# Nanobody design against an HPF/RaiA family protein

The target is an HPF/RaiA family ribosome-associated protein from unclassified Oxalobacteraceae.

Target sequence: MNLQMVAQDFSLTPSLQDYLQRRLGAAFARVSSRVMRIVVHLRDLNGPRGGCDMACQISVTIPGQPAVVIREVQSDMYKAINAAIKRAAYRARVVTHRRSSPRYAKPDIMPDTSLHSEEPGARD

Starting nanobody, numbered sequentially along the chain: QVQLVESGGGLVQAGDSLRVSCAGSGFTSDFNAVGWFRQAPGKEREFVASIGVLNYTNYADSVRGRFTISRDNAESMMYLQMNSLKPEDTAVYYCAAIGRGGPYTFREENVDYWGQGTQVTVSS

In silico complex, binder last:
């Protein structure tokens, strides 16, 4: 399993990287052998309107299954991360532990492609 | 008892590639992070690369794009592939690990286990 973190218009600090590793490591511990890749996209959607403007998308690649894609938008990045991790881990457990294939995971919404941007910096 | 043993050091010319390895008795996925430090003569030991939870990787700016860290948990091995070597890469390279009970930030003060080091010398 490989974890990747991508930030767009947002600073990916060492403290936040530590937080993500701790939370994702705990949340995916029981399914880690069945997951190929986790990608976390973080973006500050900040515009002149204000409001909920912190986005976290978690994409979980599971061999032989549809990808799990969870997107959360909250006023606070830690709230967006926490909610996205909880939902992604739950969906991953359902997909990997059922005896029959559930119907393909229906992503709530695939985030628009404007959230997908490569940050310069550390890459796996 | 955890022991880390480095190998693969040697003398090479600038521009060459070299792979150093770290073997660990008990070297498993139970570490929060594993990685490499290096120390040149008369200098402080410095971070080189780390691989953490879910194979999340980090690199020092001086080696980013030239060095690649990886691990093989089945073989209890960690590797550092060093490409485009420069004379300033000359140092003793130390394998290091943070135990599962420790923090996730790969910093010298957080390291629980050290190898003995392997010499890498890059001649101009």
């Amino acid at each position: 399993m490989n974890l990747q973190m991508v930030a767009q218009d947002f600073s990916l600090t060492p403290s936040l990287q530590d937080y993500l590793q701790r939370r994702l490591g705990a949340a995916f511990a029981r399914v880690s052998s069945r997951v190929m890749r986790i990608v976390v996209h973080l973006r500050d959607l900040n515009g002149p309107r204000g409001g909920c403007d912190m986005a976290c998308q978690i994409s979980v690649t599971i061999p032989g299954q549809p990808a799990v894609v969870i997107r959360e938008v909250q006023s606070d990045m830690y709230k967006a991360i926490n909610a996205a991790i909880k939902r992604a881990a739950y969906r991953a457990r359902v997909v990997t532990h059922r005896r029959s294939s559930p119907r393909y995971a229906k992503p709530d919404i695939m985030p628009d492609t404007s959230l997908h941007s490569e940050e310069p910096g550390a890459r796996d | 008892q955890v022991q880390l043993v480095e190998s693969g050091g040697g003398l090479v010319q600038a521009g060459d590639s070299l792979r150093v390895s770290c073997a660990g008795s008990g070297f498993t996925s139970d570490f929060n992070a594993v990685g490499w430090f290096r120390q040149a003569p008369g200098k402080e030991r410095e971070f080189v690369a780390s691989i953490g939870v879910l194979n999340y990787t980090n690199y020092a700016d001086s080696v980013r794009g030239r060095f690649t860290i990886s691990r093989d948990n089945a073989e209890s091995m960690m590797y550092l592939q060093m490409n485009s070597l420069k004379p300033e890469d000359t140092a003793v390279y130390y394998c290091a690990a943070i135990g599962r009970g420790g923090p996730y930030t790969f910093r010298e003060e957080n390291v629980d286990y050290w190898g003995q080091g392997t010499q890498v010398t890059v001649s101009s």

All structures and binding outcomes here are computed predictions, not measurements.

## Step 1: L54V+T57N+Y104H

Predicted affinity falls sharply with L54V+T57N+Y104H, and the starting design remains the incumbent. In that design, L54 of CDR2 nestles against target M1, L3, L24 and G25, with a backbone-to-backbone hydrogen bond to L3. Y104 of CDR3 lies against target D18 and R22, while binder T57 has no lasting contact. The variant has no reliable pose. Valine and histidine may both be too small to cover these surfaces.

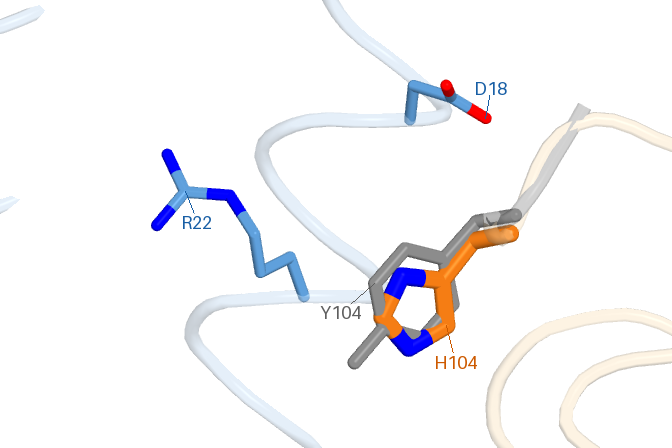
Y104H near target D18 and R22, overlaid on the earlier pose, with the old side chain gray, the new one orange and target residues blue. In every panel, a dashed line is a polar contact in that particular model; the text follows the consensus of the predictions, so the two can differ.

## Step 2: T105N

T105N is predicted to be neutral and is not kept. The CDR3 threonine hydrogen-bonds to target D18 through both its backbone and its side chain. Asparagine instead rests against target P14 and D18, and that packing may make up for the lost bonds.

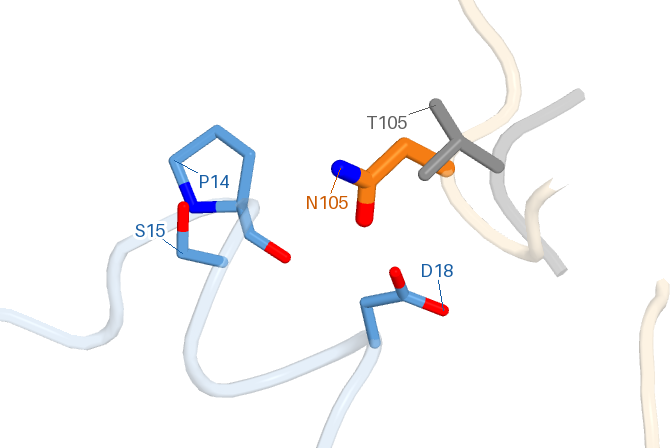
T105N with target P14, S15 and D18.

## Step 3: L54N+N55H+Y104I

Computed binding goes far down for L54N+N55H+Y104I, so the incumbent stands. Binder N55 normally hydrogen-bonds to the backbone of target M1 and leans on N2. The variant cannot be placed with confidence, leaving its contacts unknown. A polar amide at 54 seems a poor match for the target's methionine and leucines, though the other changes could matter as much.

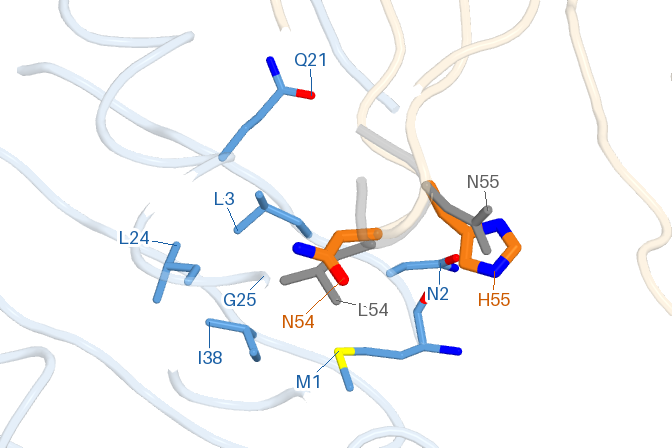
L54N and N55H overlaid on the earlier pose, near target M1, N2, L3, Q21, L24, G25 and I38.

## Step 4: T57I+N58R

With T57I+N58R, predicted affinity rises, and the pair enters the incumbent. Both positions are in CDR2. I57 grazes target L3, where threonine had no steady contact, and R58 only brushes target Q17, as asparagine did. Binder N55 loses its hydrogen bond to the target's M1 backbone. Isoleucine may usefully extend the nonpolar surface facing L3, but such light contacts explain little, and neither change is tested alone.

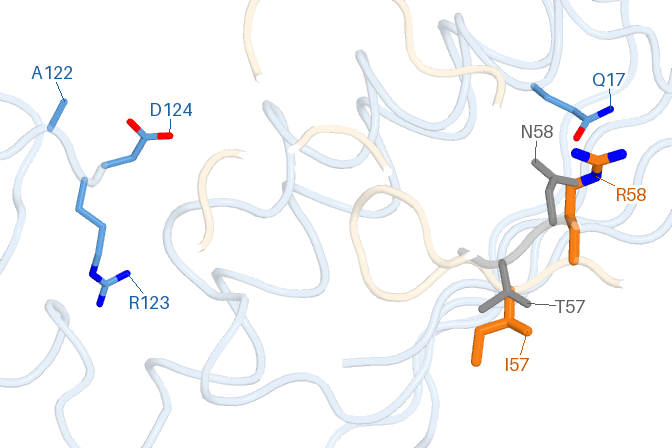
T57I and N58R with target Q17, A122, R123 and D124.

## Step 5: V53Y+Y104K

V53Y+Y104K is predicted to be strongly deleterious and is discarded. In the incumbent, binder V53 sits against target Q21 and hydrogen-bonds to it through the backbone, while Y104 now spans target D18, Q21 and R22. No dependable pose emerges for the variant. Tyrosine may crowd Q21, and lysine, although opposite in charge to D18, would bring a positive charge close to R22.

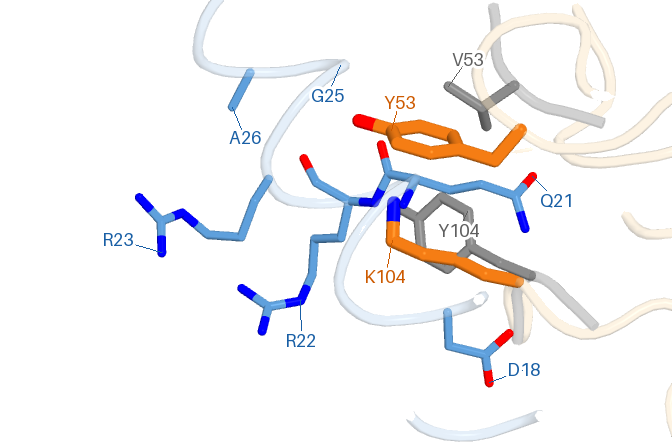
Y104K and V53Y overlaid on the earlier pose, near target D18, Q21, R22, R23, G25 and A26.

## Step 6: V53A+L54I+N55P

Predicted affinity falls steeply after V53A+L54I+N55P, and none of these changes is retained. The binder loses a well-defined placement. Alanine offers target Q21 less surface, and isoleucine branches closer to the backbone than leucine does. Proline cannot reproduce the side-chain hydrogen bond that binder N55 now makes to target N2. It may also bend the loop enough to disturb the backbone pairing with target L3.

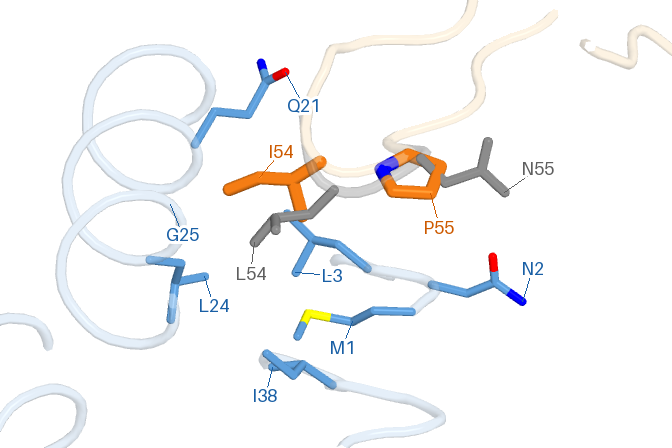
L54I and N55P overlaid on the earlier pose, near target M1, N2, L3, Q21, L24, G25 and I38.

## Step 7: Y56M+Y104Q

For Y56M+Y104Q, computed binding goes down by a wide margin, leaving the incumbent in place. Y56 of CDR2 bridges target strand residues L3 and M5 and helix residues Q17 and Q21, and it hydrogen-bonds to Q17. The variant's position is uncertain. Methionine keeps nonpolar character but lacks the hydroxyl, and both replacements trade a broad ring for a flexible chain that probably packs less well.

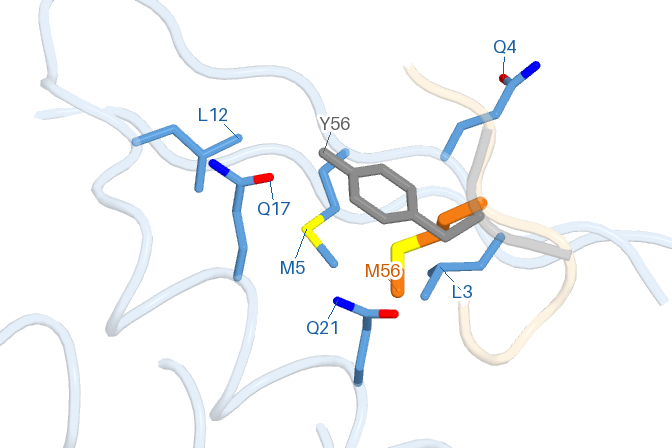
Y56M overlaid on the earlier pose, near target L3, Q4, M5, L12, Q17 and Q21.

## Step 8: Y56P+Y104L+T105V

Y56P+Y104L+T105V makes predicted affinity fall heavily and is dropped. The incumbent's T105 hydrogen-bonds to target D18 and to the backbone of P14. Valine has a similar shape but no hydroxyl, and both tyrosine rings disappear in the same step. No credible pose remains. Since T105N was tolerated on the starting design, the changes at the tyrosines look the likelier cause.

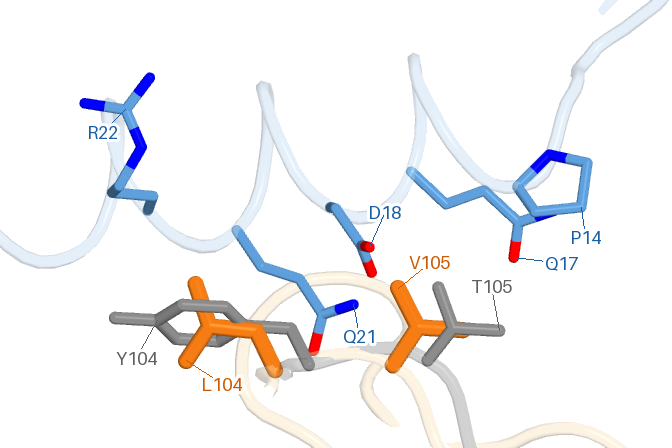
Y104L and T105V overlaid on the earlier pose, near target P14, Q17, D18, Q21 and R22.

## Step 9: L54E+Y56W

The pair L54E+Y56W is predicted to be highly deleterious, so the incumbent holds. The resulting complex is too uncertain to read contacts from. Glutamate would put a charge into the nonpolar patch around target L3 and L24. Tryptophan stays aromatic but is bulkier and lacks tyrosine's hydroxyl for target Q17. Whether it could be tolerated alone remains open.

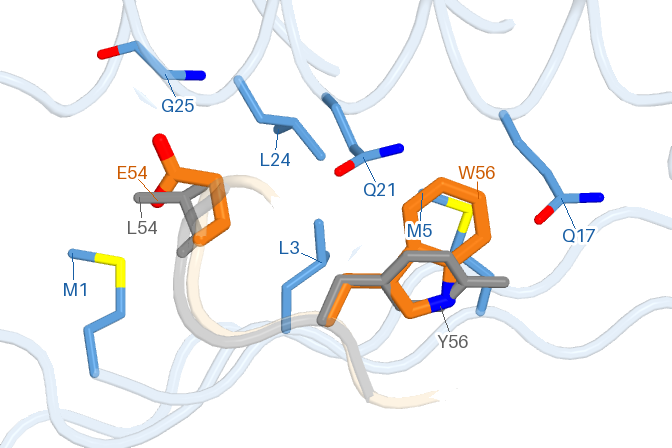
Y56W and L54E overlaid on the earlier pose, near target M1, L3, M5, Q17, Q21, L24 and G25.

## Step 10: L54E+I57V+Y104R

Computed binding goes down sharply with L54E+I57V+Y104R, which is set aside. Again there is no trustworthy pose. Shortening binder I57 affects only a glancing contact with target L3. The more plausible costs are burying glutamate at 54 and replacing the ring at 104 with an arginine next to the target's own R22.

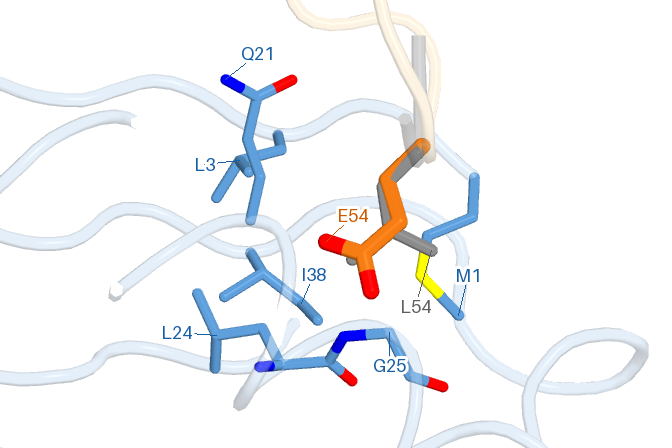
L54E overlaid on the earlier pose, near target M1, L3, Q21, L24, G25 and I38.

## Step 11: L54F+I57L+Y104V

Under L54F+I57L+Y104V, predicted affinity falls far below the incumbent's, and the changes are not adopted. All the new side chains are hydrophobic, yet the binder finds no convincing placement. Shape may therefore matter as well as polarity. Phenylalanine could be too large for the space by target L3 and L24, and valine too short to span target D18, Q21 and R22.

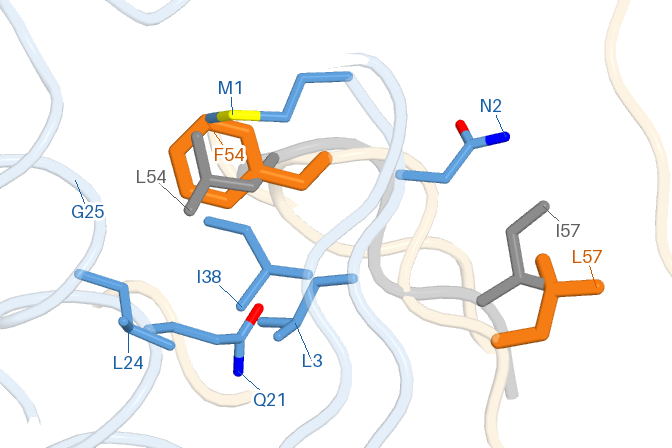
L54F and I57L with target M1, N2, L3, Q21, L24, G25 and I38.

## Step 12: R100K

Computed binding holds about level with R100K, and the incumbent keeps its arginine. Neither side chain at this CDR3 position stays in contact with the target. Little effect is what one would expect from a swap that preserves charge outside the interface.

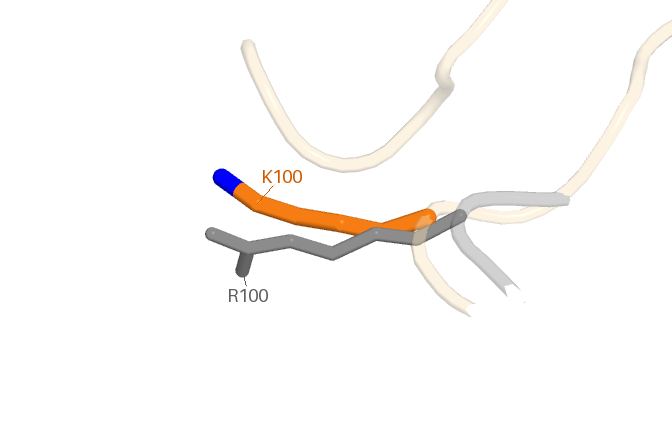
R100K, with no target residue near enough to draw.

## Step 13: F106L

F106L is predicted to be beneficial and is carried forward. Neither phenylalanine nor leucine at this CDR3 position touches the target steadily, but the neighbors gain contacts. Binder T105 adds a hydrogen bond to target Q21, and binder R107 settles against target P14. The effect appears indirect: the smaller side chain may let the loop lie more comfortably along the helix.

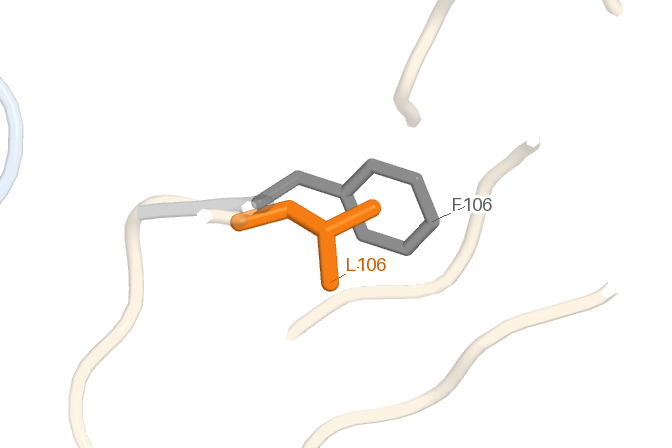
F106L, with no target residue within drawing range.

## Step 14: G52F+Y56S

A large fall in predicted affinity follows G52F+Y56S, and the incumbent is unchanged. G52 of CDR2 only skims target Q21, and there may be no room for a phenyl ring at that spot. Serine at 56 keeps a hydroxyl but is probably too short to reach target Q17 or cover L3 and M5. With no reliable pose, crowding and lost packing cannot be told apart.

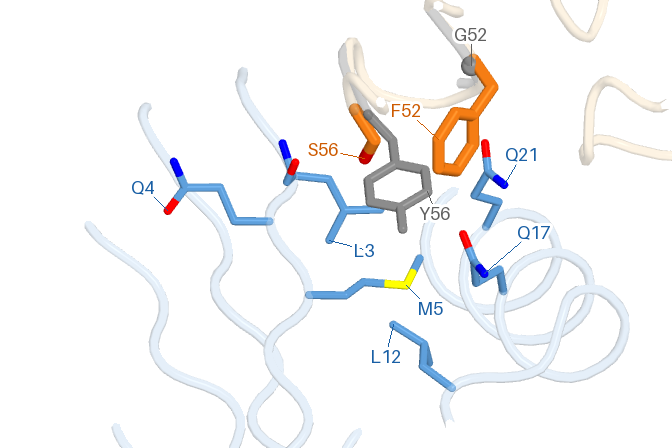
Y56S and G52F overlaid on the earlier pose, near target L3, Q4, M5, L12, Q17 and Q21.

## Step 15: R58Q+P103R+E108L

Computed binding goes up with R58Q+P103R+E108L, and this variant becomes the incumbent. In CDR3, proline 103 made only faint contact with target D18, whereas arginine lies against it and forms a salt bridge. Binder R58, which by now hydrogen-bonds to target Q17, gives way to a glutamine that merely grazes it. Binder T105 loses its bond to target Q21, and position 108 has no steady contact before or after. The salt bridge is a plausible source of the gain, but P103R is not tested alone.

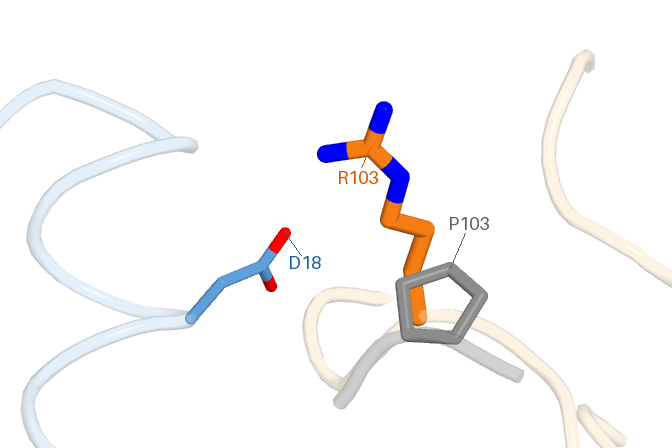
P103R with target D18.

## Step 16: Y56A+R103K

Y56A+R103K is predicted to be severely deleterious and is not taken up. The pose shifts, and binder A56 touches only target L3, giving up tyrosine's packing with M5, Q17 and Q21 and its hydrogen bond to Q17. Binder K103 still lies against target D18 but makes no salt bridge, despite its positive charge. Both losses may contribute, with the missing ring accounting for the wider loss of contact.

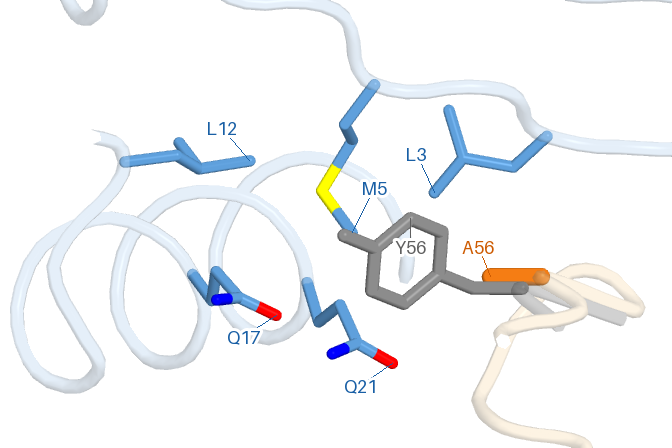
Y56A with target L3, M5, L12, Q17 and Q21.

## Step 17: L54P+N55A+Y56Q

Predicted affinity falls drastically for L54P+N55A+Y56Q, and the incumbent stays. The variant has no well-supported pose. Proline lacks a backbone NH and may disrupt the pairing with target L3, alanine cannot offer a side-chain bond to target N2, and glutamine has no ring to lay across target L3 and M5.

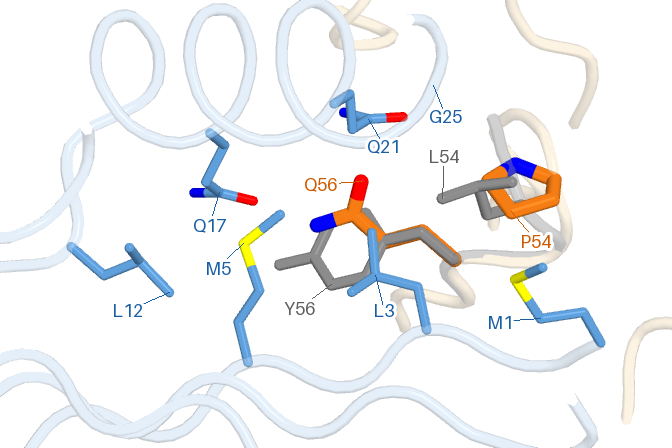
L54P and Y56Q overlaid on the earlier pose, near target M1, L3, M5, L12, Q17, Q21 and G25.

## What the target wants from a binder

The best design is the incumbent from step 15, carrying T57I+N58Q+P103R+F106L+E108L relative to the start. Its interface is confidently modeled, and its predicted affinity is far higher than that of the starting nanobody.

Final sequence: QVQLVESGGGLVQAGDSLRVSCAGSGFTSDFNAVGWFRQAPGKEREFVASIGVLNYIQYADSVRGRFTISRDNAESMMYLQMNSLKPEDTAVYYCAAIGRGGRYTLRLENVDYWGQGTQVTVSS

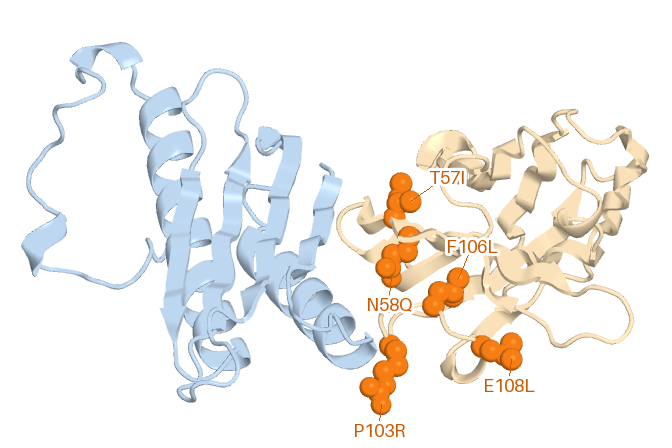
The final complex, with the target pale blue, the binder pale orange and side chains that differ from the start as orange spheres.

The predictions favor a CDR2 that grips the target's N-terminal strand and the adjacent helix together. Binder L54 supplies a medium-sized nonpolar side chain for target M1, L3, L24 and G25, plus backbone pairing with L3. Y56 supplies a ring across target L3, M5, Q17 and Q21 and a hydrogen bond to Q17. Beside them, the compact V53 meets target Q21 and the polar N55 bonds to target N2.

In CDR3, the predictions favor surrounding target D18. Binder R103 provides a salt bridge, T105 provides hydrogen bonds, and Y104 bonds through its backbone while covering target D18, Q21 and R22. Binder R107 rests on target P14. Asparagine at 105 and lysine at 100 are tolerated, and leucine is preferred to phenylalanine at 106 even without a steady target contact.

The main thing to avoid is replacing binder L54, Y56 or Y104, whether with charged, smaller, bulkier or proline residues. Every variant that alters one of them loses heavily in predicted affinity, although each also carries other changes, so the individual costs are unknown. The computed gains come from leaving that core intact and adjusting the positions around it.